Nanobody design against a cyanobacterial acyl carrier protein

A lone tyrosine is the only aromatic residue at this site on an acyl carrier protein from Cyanophyceae. It shares the surface with a few aliphatic side chains, an arginine and many aspartates and glutamates. The structures and binding effects described here were predicted by computation, and none was measured in a laboratory.

Target sequence: MGHENNQTKEAIEEWLISYLAENLEMNQDEIDVDIPFDRYGLDSSTAIMMTGDLRDFIGFEIDETLPYDYPTIESLSQYLFDAQNNQSK

Starting nanobody: QVQLVESGGGLVQPGGSLRLSCAASGSLSSISRVGWYRQAPGKQRELVAHISRRGRAKYADSVKGRFTISRDNAKNTVYLQMNSLKPEDTAVYYCNEGELERVGKRMLLFPADDSWGQGTQVTVSS

Modelled complex:
């Protein structure tokens, strides 16, 4: 079930950094927020899994194509930070 | 494309300091990463340091603790502060934009274009 507490942009960025580092078996020092996901060699199945796990973390529905529209940790985190604020309409 | 222009080189004694400037012709915030490189006569150009848009810096082992890269988006400039200079630091220094790409378990910097400026000469001699 979704979590209703708002995440900071920094918390979302940290989650994504940890997720990529673990999934790619890289040191977190190698992950930066301004690098496009495709530069890491992230394939589409991993991107889809990431959106599923990200949904559980942020607590609302997200489109599985989102990492293509917002292709860096920085841009995706900004979008999600803004989107969570719009969930209480 | 944003052009980068190097300046600030000079002749200095061993142990001295210089600050190099990499001035952008447009908004520096549109460039994700800037690298400083150097090329000594008869040698290949080598990466010295690089800095992300958010200011995260990395250094070659040969310059760690002596060189500091920084960026000032208000002045559209990236700096390389060089302290404790040695004769082996003598080279033409260049800045260029670049992108990180995964190679194995590492992210390596590749220049985003292969167009290089005039560079700025640093000479360290006793």
């Amino acid at each position: 079930m979704g979590h209703e507490n708002n995440q900071t942009k920094e918390a979302i960025e940290e989650w994504l950094i940890s997720y990529l580092a673990e999934n790619l078996e890289m040191n977190q020092d190698e992950i930066d927020v301004d690098i496009p996901f495709d530069r890491y060699g992230l394939d589409s199945s991993t991107a889809i899994m990431m959106t599923g796990d990200l949904r559980d973390f942020i607590g609302f529905e997200i489109d599985e194509t989102l990492p293509y529209d917002y292709p860096t940790i920085e841009s995706l985190s900004q979008y999600l930070f803004d989107a969570q604020n719009n969930q209480s309409k | 494309q944003v052009q980068l222009v190097e300046s600030g080189g000079g002749l200095v004694q061993p142990g001295g300091s210089l600050r190099l400037s990499c001035a952008a012709s447009g908004s520096l915030s549109s460039i994700s990463r800037v690298g400083w490189y150097r090329q000594a006569p008869g040698k290949q150009r080598e990466l010295v340091a690089h800095i992300s848009r958010r200011g995260r810096a990395k250094y070659a082992d040969s310059v760690k603790g002596r060189f500091t890269i920084s960026r000032d988006n208000a002045k559209n400039t990236v700096y390389l502060q060089m302290n404790s200079l040695k004769p082996e630091d003598t080279a033409v220094y260049y800045c260029n934009e670049g992108e990180l790409e995964r190679v194995g378990k590492r992210m390596l910097l590749f220049p985003a274009d292969d167009s290089w400026g005039q560079g700025t000469q640093v000479t360290v001699s006793s």

Numbering runs sequentially along each chain and follows no antibody scheme. In the starting model, the binder's Arg33 in CDR1 formed salt bridges with target Asp32 and Asp34, while Arg53 and Arg54 in CDR2 bridged to target Glu74 and Glu13, respectively. From CDR3, Arg102 lay against target Leu24, Met26 and Tyr40, and Met107 against a patch including Met26, Ile35 and Tyr40. Every mutation below is in the binder, and each variant was built on and compared with the incumbent, the best design up to then.

Ser52→Tyr with Leu100→Ile weakened predicted binding. Ser52 in CDR2 had grazed target Asp34, and Leu100 in CDR3 had rested on target Ile35. The variant gave no reliable pose, so the contacts could not show which mutation hurt.

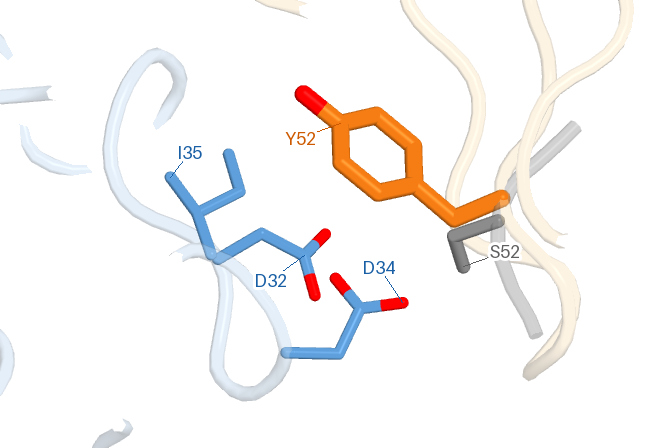
Ser52→Tyr near target Asp32, Asp34 and Ile35, with the old side chain in gray, the new one in orange and target residues in blue. Dashes in these pictures mark polar contacts in a single prediction; the description keeps to bonds found in a majority of the models.

Ser52→Arg with Leu100→Glu was a probable gain in modelled affinity, and both were carried forward. Arg52 formed a salt bridge with target Asp32 and hydrogen bonds to the backbone of Asp29, Glu30 and Ile31, while Glu100 kept the contact with Ile35. The binder's Arg53 gained a bridge to target Asp34, and its Lys58 traded the Asp29 backbone for a bridge to Glu30. A long, positive hydrogen-bond donor plausibly suited this acidic stretch, though neither mutation was tested alone.

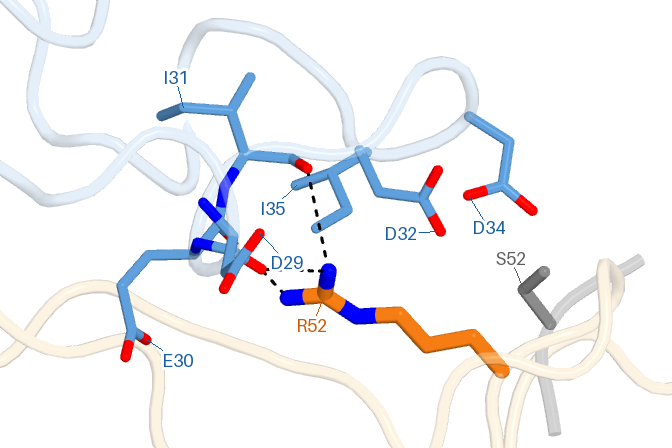
Ser52→Arg with target Asp29, Glu30, Ile31, Asp32, Asp34 and Ile35.

Arg54→Leu with Glu101→Trp was computed to be about equivalent to the incumbent, which stayed. Leu54 gave up salt bridges to target Glu13 and Glu74 and packing against Val33. In CDR3, Trp101 leaned on target Arg39 as the glutamate had. Either those bridges were worth little or the tryptophan made up for them.

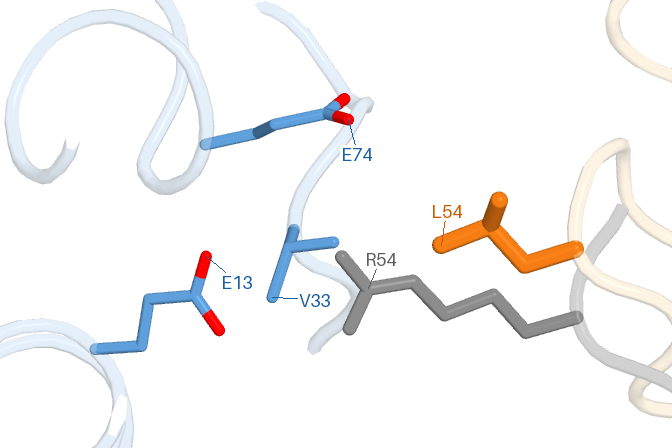
Arg54→Leu with target Glu13, Val33 and Glu74.

With Arg53→Asp and Arg102→Ser, predicted binding deteriorated sharply, and no dependable pose emerged. Aspartate put a negative charge where Arg53 had paired with target Asp34. Serine was probably too short to cover target Leu24, Met26 and Tyr40 as Arg102 had. Either could account for the loss.

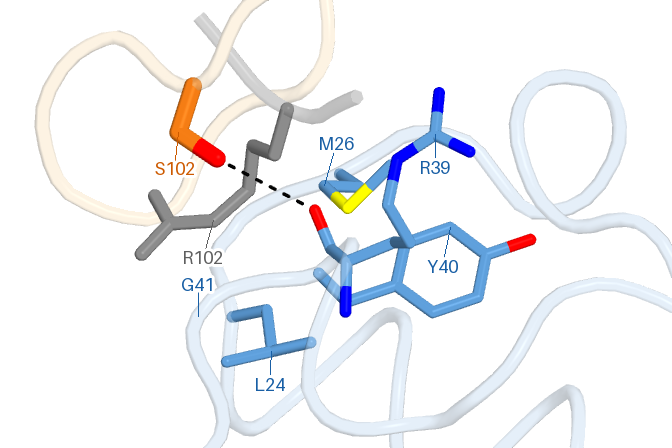
Arg102→Ser with target Leu24, Met26, Arg39, Tyr40 and Gly41.

Glu99→Tyr with Arg106→Asn, both in CDR3, was judged stabilizing for the modelled complex and became the incumbent. Tyr99 replaced a salt bridge to target Arg39 with packing against it, a natural arrangement for an aromatic ring and an arginine. Asn106 only brushed target Met26 and Glu30, like its predecessor. The binder's Arg33 also settled against target Ile35, while Arg52 lost its bond to the Ile31 backbone. The source of the gain was unclear.

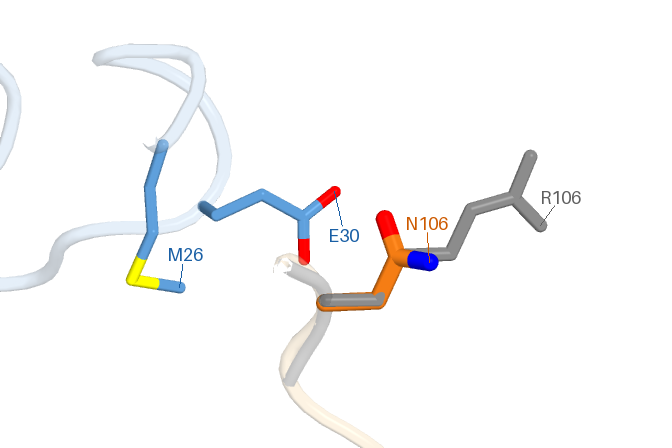
Arg106→Asn with target Met26 and Glu30.

According to the model, Arg33→His with Arg54→Asn greatly diminished binding and left no credible pose. Arg33 had bridged target Asp32 and Asp34, which a shorter, mostly neutral histidine could hardly do. Arg54 had reached target Glu13 and Val33, but its earlier replacement had been tolerated, so position 33 was the likelier cause.

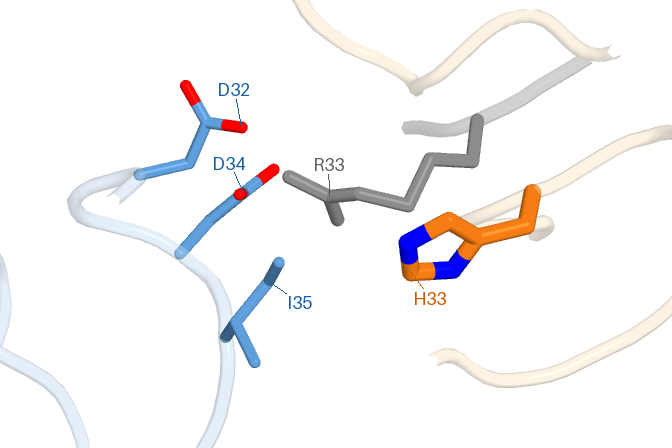
Arg33→His with target Asp32, Asp34 and Ile35.

Arg56→Met with Tyr99→Ala left predicted binding essentially unchanged and was not kept. In CDR2, Met56 lost the arginine's salt bridge to target Asp29, and Ala99 scarcely reached target Arg39. The binder's Arg52 also lost its bridge to target Asp32. None of these contacts appeared indispensable.

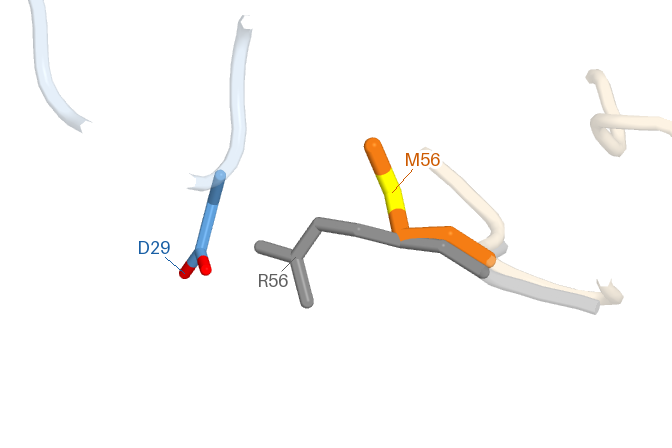
Arg56→Met with target Asp29.

Ser32→Gln with Glu100→Pro was probably a large loss in modelled affinity. Ser32 in CDR1 had made only glancing contact with target Asp34, and Glu100 had lain against target Ile35. Proline may have distorted CDR3 by restricting its backbone, but without a trustworthy pose that remained conjecture.

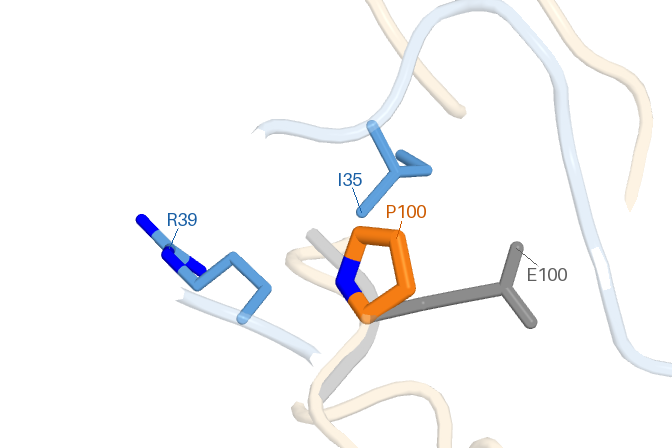
Glu100→Pro with target Ile35 and Arg39.

Arg52→Met with Lys105→Asn was computed to be far weaker than the incumbent and could not be placed with confidence. Methionine could supply neither Arg52's charge for target Asp32 nor its hydrogen bonds to the Asp29 and Glu30 backbone. Asparagine removed the salt bridge from Lys105 in CDR3 to target Glu25. Losing both positive charges against an acidic surface was a plausible explanation.

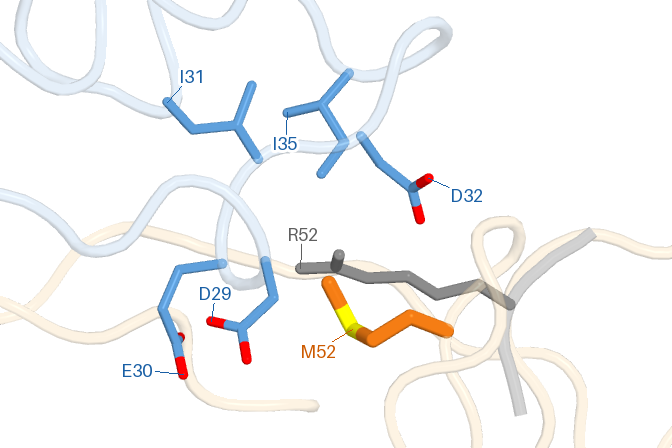
Arg52→Met with target Asp29, Glu30, Ile31, Asp32 and Ile35.

With Arg33→Gly and Tyr99→Met, predicted binding fell steeply. Met99 still packed against target Arg39, but Gly33 abandoned Asp32, Asp34 and Ile35. The binder's Arg52 also let go of the target's Asp29 backbone, and Arg53 of Glu74. Since even alanine had been tolerated at 99, the evidence pointed to Arg33.

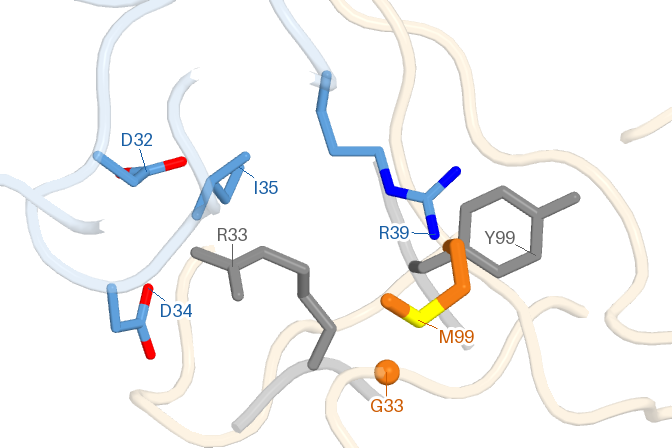
Arg33→Gly and Tyr99→Met with target Asp32, Asp34, Ile35 and Arg39.

Arg33→Lys with Arg56→Leu was strongly destabilizing in the model, with no reliable pose. Leucine removed the salt bridge to target Asp29, a loss already tolerated with methionine. Lysine kept the charge at 33, which suggested that spanning target Asp32 and Asp34 took arginine's broad, forked guanidinium group.

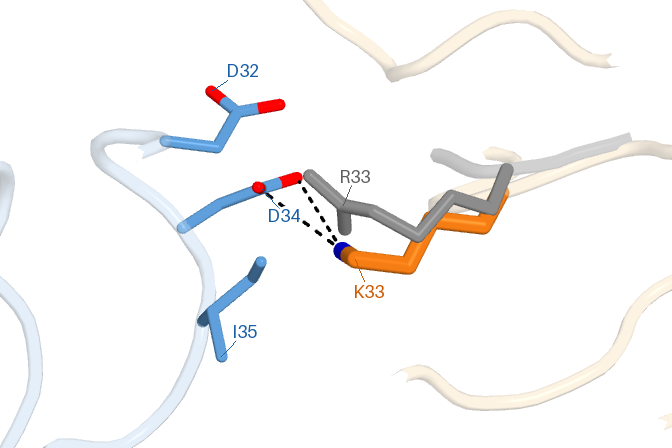
Arg33→Lys with target Asp32, Asp34 and Ile35.

The model indicated that Arg56→Lys with Asn106→Phe reduced binding greatly. Lys56 exchanged the salt bridge to target Asp29 for a hydrogen bond to its backbone, and Phe106 pressed against target Glu30, which asparagine had only brushed. A greasy ring beside a carboxylate may have been unfavorable, but the contacts did little to explain so large a drop.

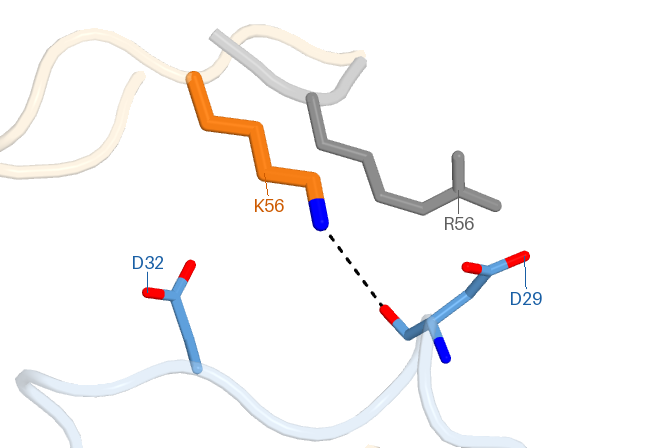
Arg56→Lys with target Asp29 and Asp32.

Arg54→Ser with Met107→Tyr weakened predicted binding severely, and no convincing pose was found. Serine shortened the side chain that had reached target Glu13 and Val33. Met107 had fitted among target Met26, Glu30, Ile35 and Tyr40, with a backbone hydrogen bond to Glu30. A rigid ring may not have fitted where the flexible methionine did.

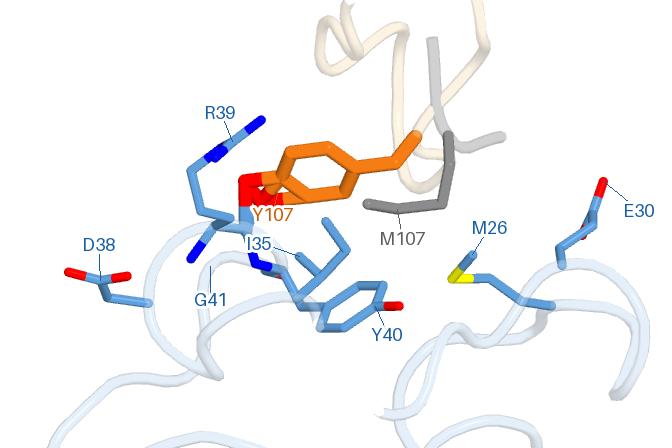
Met107→Tyr with target Met26, Glu30, Ile35, Asp38, Arg39, Tyr40 and Gly41.

Tyr99→Gln with Lys105→His was a probable loss in computed affinity. Gln99 added a hydrogen bond to target Arg39, and His105 bonded to the backbone of target Leu24 and Glu25. However, the salt bridge to Glu25 disappeared, as did the one from the binder's Arg52 to target Asp32. Neutral hydrogen bonds apparently did not repay the lost charge pairs.

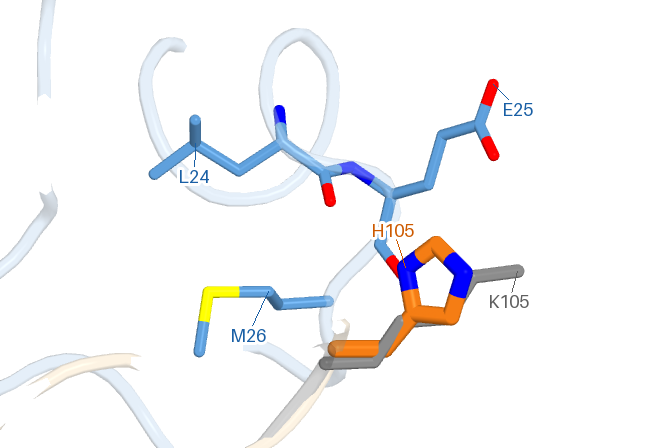
Lys105→His with target Leu24, Glu25 and Met26.

Glu100→Met with Asn106→Thr was modelled as much weaker than the incumbent. Met100 still lay on target Ile35, and Thr106 packed against target Glu30. Elsewhere, the binder's Arg52 gained a bridge to Glu30, but Arg33 lost target Asp32 and Ile35, and Arg54 lost Val33. The damage may have been indirect, through the disturbance of Arg33.

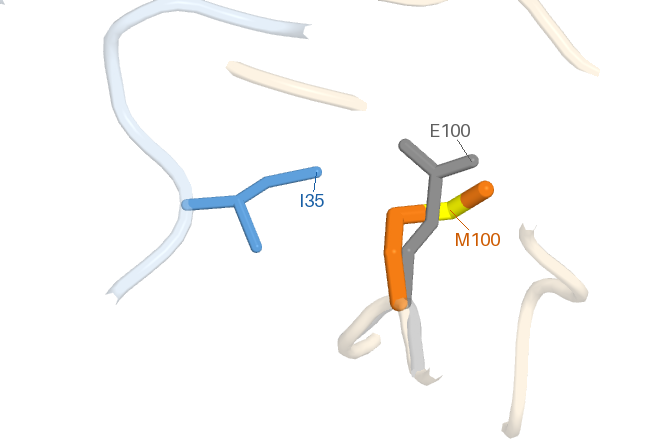
Glu100→Met with target Ile35.

With Arg54→Ser and Asn106→Asp, predicted binding held roughly steady, and the incumbent stayed. Ser54 lost target Glu13 and Val33 and merely grazed Asp32, while Asp106 brought a like charge near target Glu30. Because the same serine was tolerated here, Met107→Tyr became the likely cause of that earlier variant's decline.

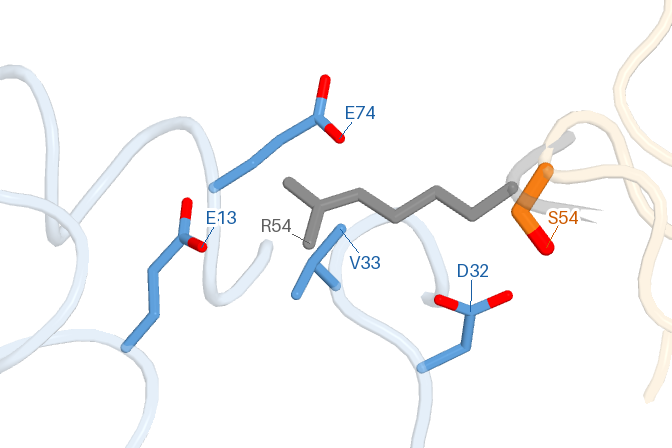
Arg54→Ser with target Glu13, Asp32, Val33 and Glu74.

Ser32→His with Arg56→Asn was judged stabilizing for predicted binding, and both were kept. His32 packed against and hydrogen-bonded to target Asp34, which serine had hardly reached. Asn56 gave up the salt bridge to target Asp29 and made no lasting contact. The histidine offered the more visible explanation, although it was never tested separately.

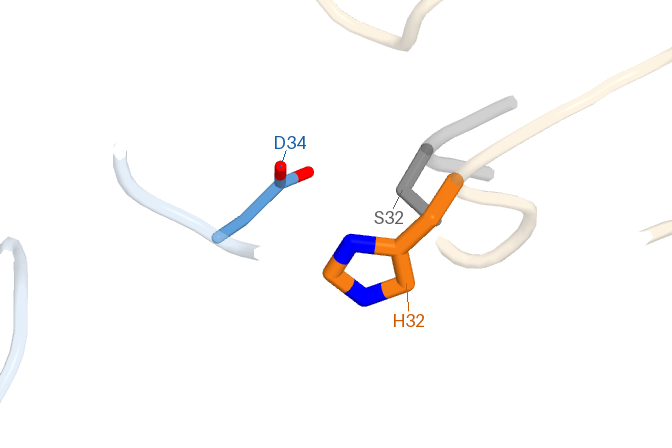
Ser32→His with target Asp34.

That variant was the best overall, with a confidently modelled interface and far better predicted binding than the start. It carried Ser32→His, Ser52→Arg, Arg56→Asn, Glu99→Tyr, Leu100→Glu and Arg106→Asn.

Final nanobody: QVQLVESGGGLVQPGGSLRLSCAASGSLSSIHRVGWYRQAPGKQRELVAHIRRRGNAKYADSVKGRFTISRDNAKNTVYLQMNSLKPEDTAVYYCNEGYEERVGKNMLLFPADDSWGQGTQVTVSS

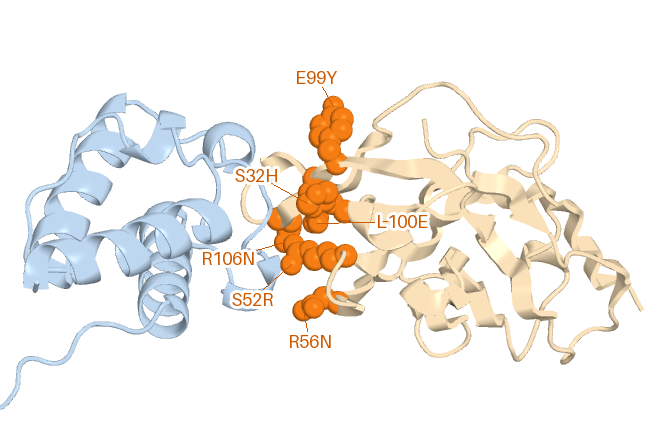
The whole final complex, with the target in pale blue, the binder in pale orange and the side chains that differ from the start as orange spheres.

The predictions favored a binder that met the target's acidic stretch from Asp29 to Asp34 with positive charge and hydrogen-bond donors. Binder Arg33 had the strongest support, since every variant replacing it fared much worse, even with lysine. Arg52 served the target's Asp32 and nearby backbone, with Arg53 and His32 engaging Asp34. In CDR3, the favored design used long, flexible side chains: Arg102 and Met107 over the target's Met26 and Tyr40 patch, and Lys105 beside Glu25.

Binder positions 54, 56, 99 and 101 looked more permissive, so a salt bridge there was no proof of value. The predictions argued against shortening Arg33, removing the charges at 52, 53, 102 or 105, and putting a ring at 107. They preferred glutamate at 100 to proline or methionine, and asparagine or aspartate at 106 to phenylalanine or threonine. Because mutations always came in pairs, each of these preferences remained an inference.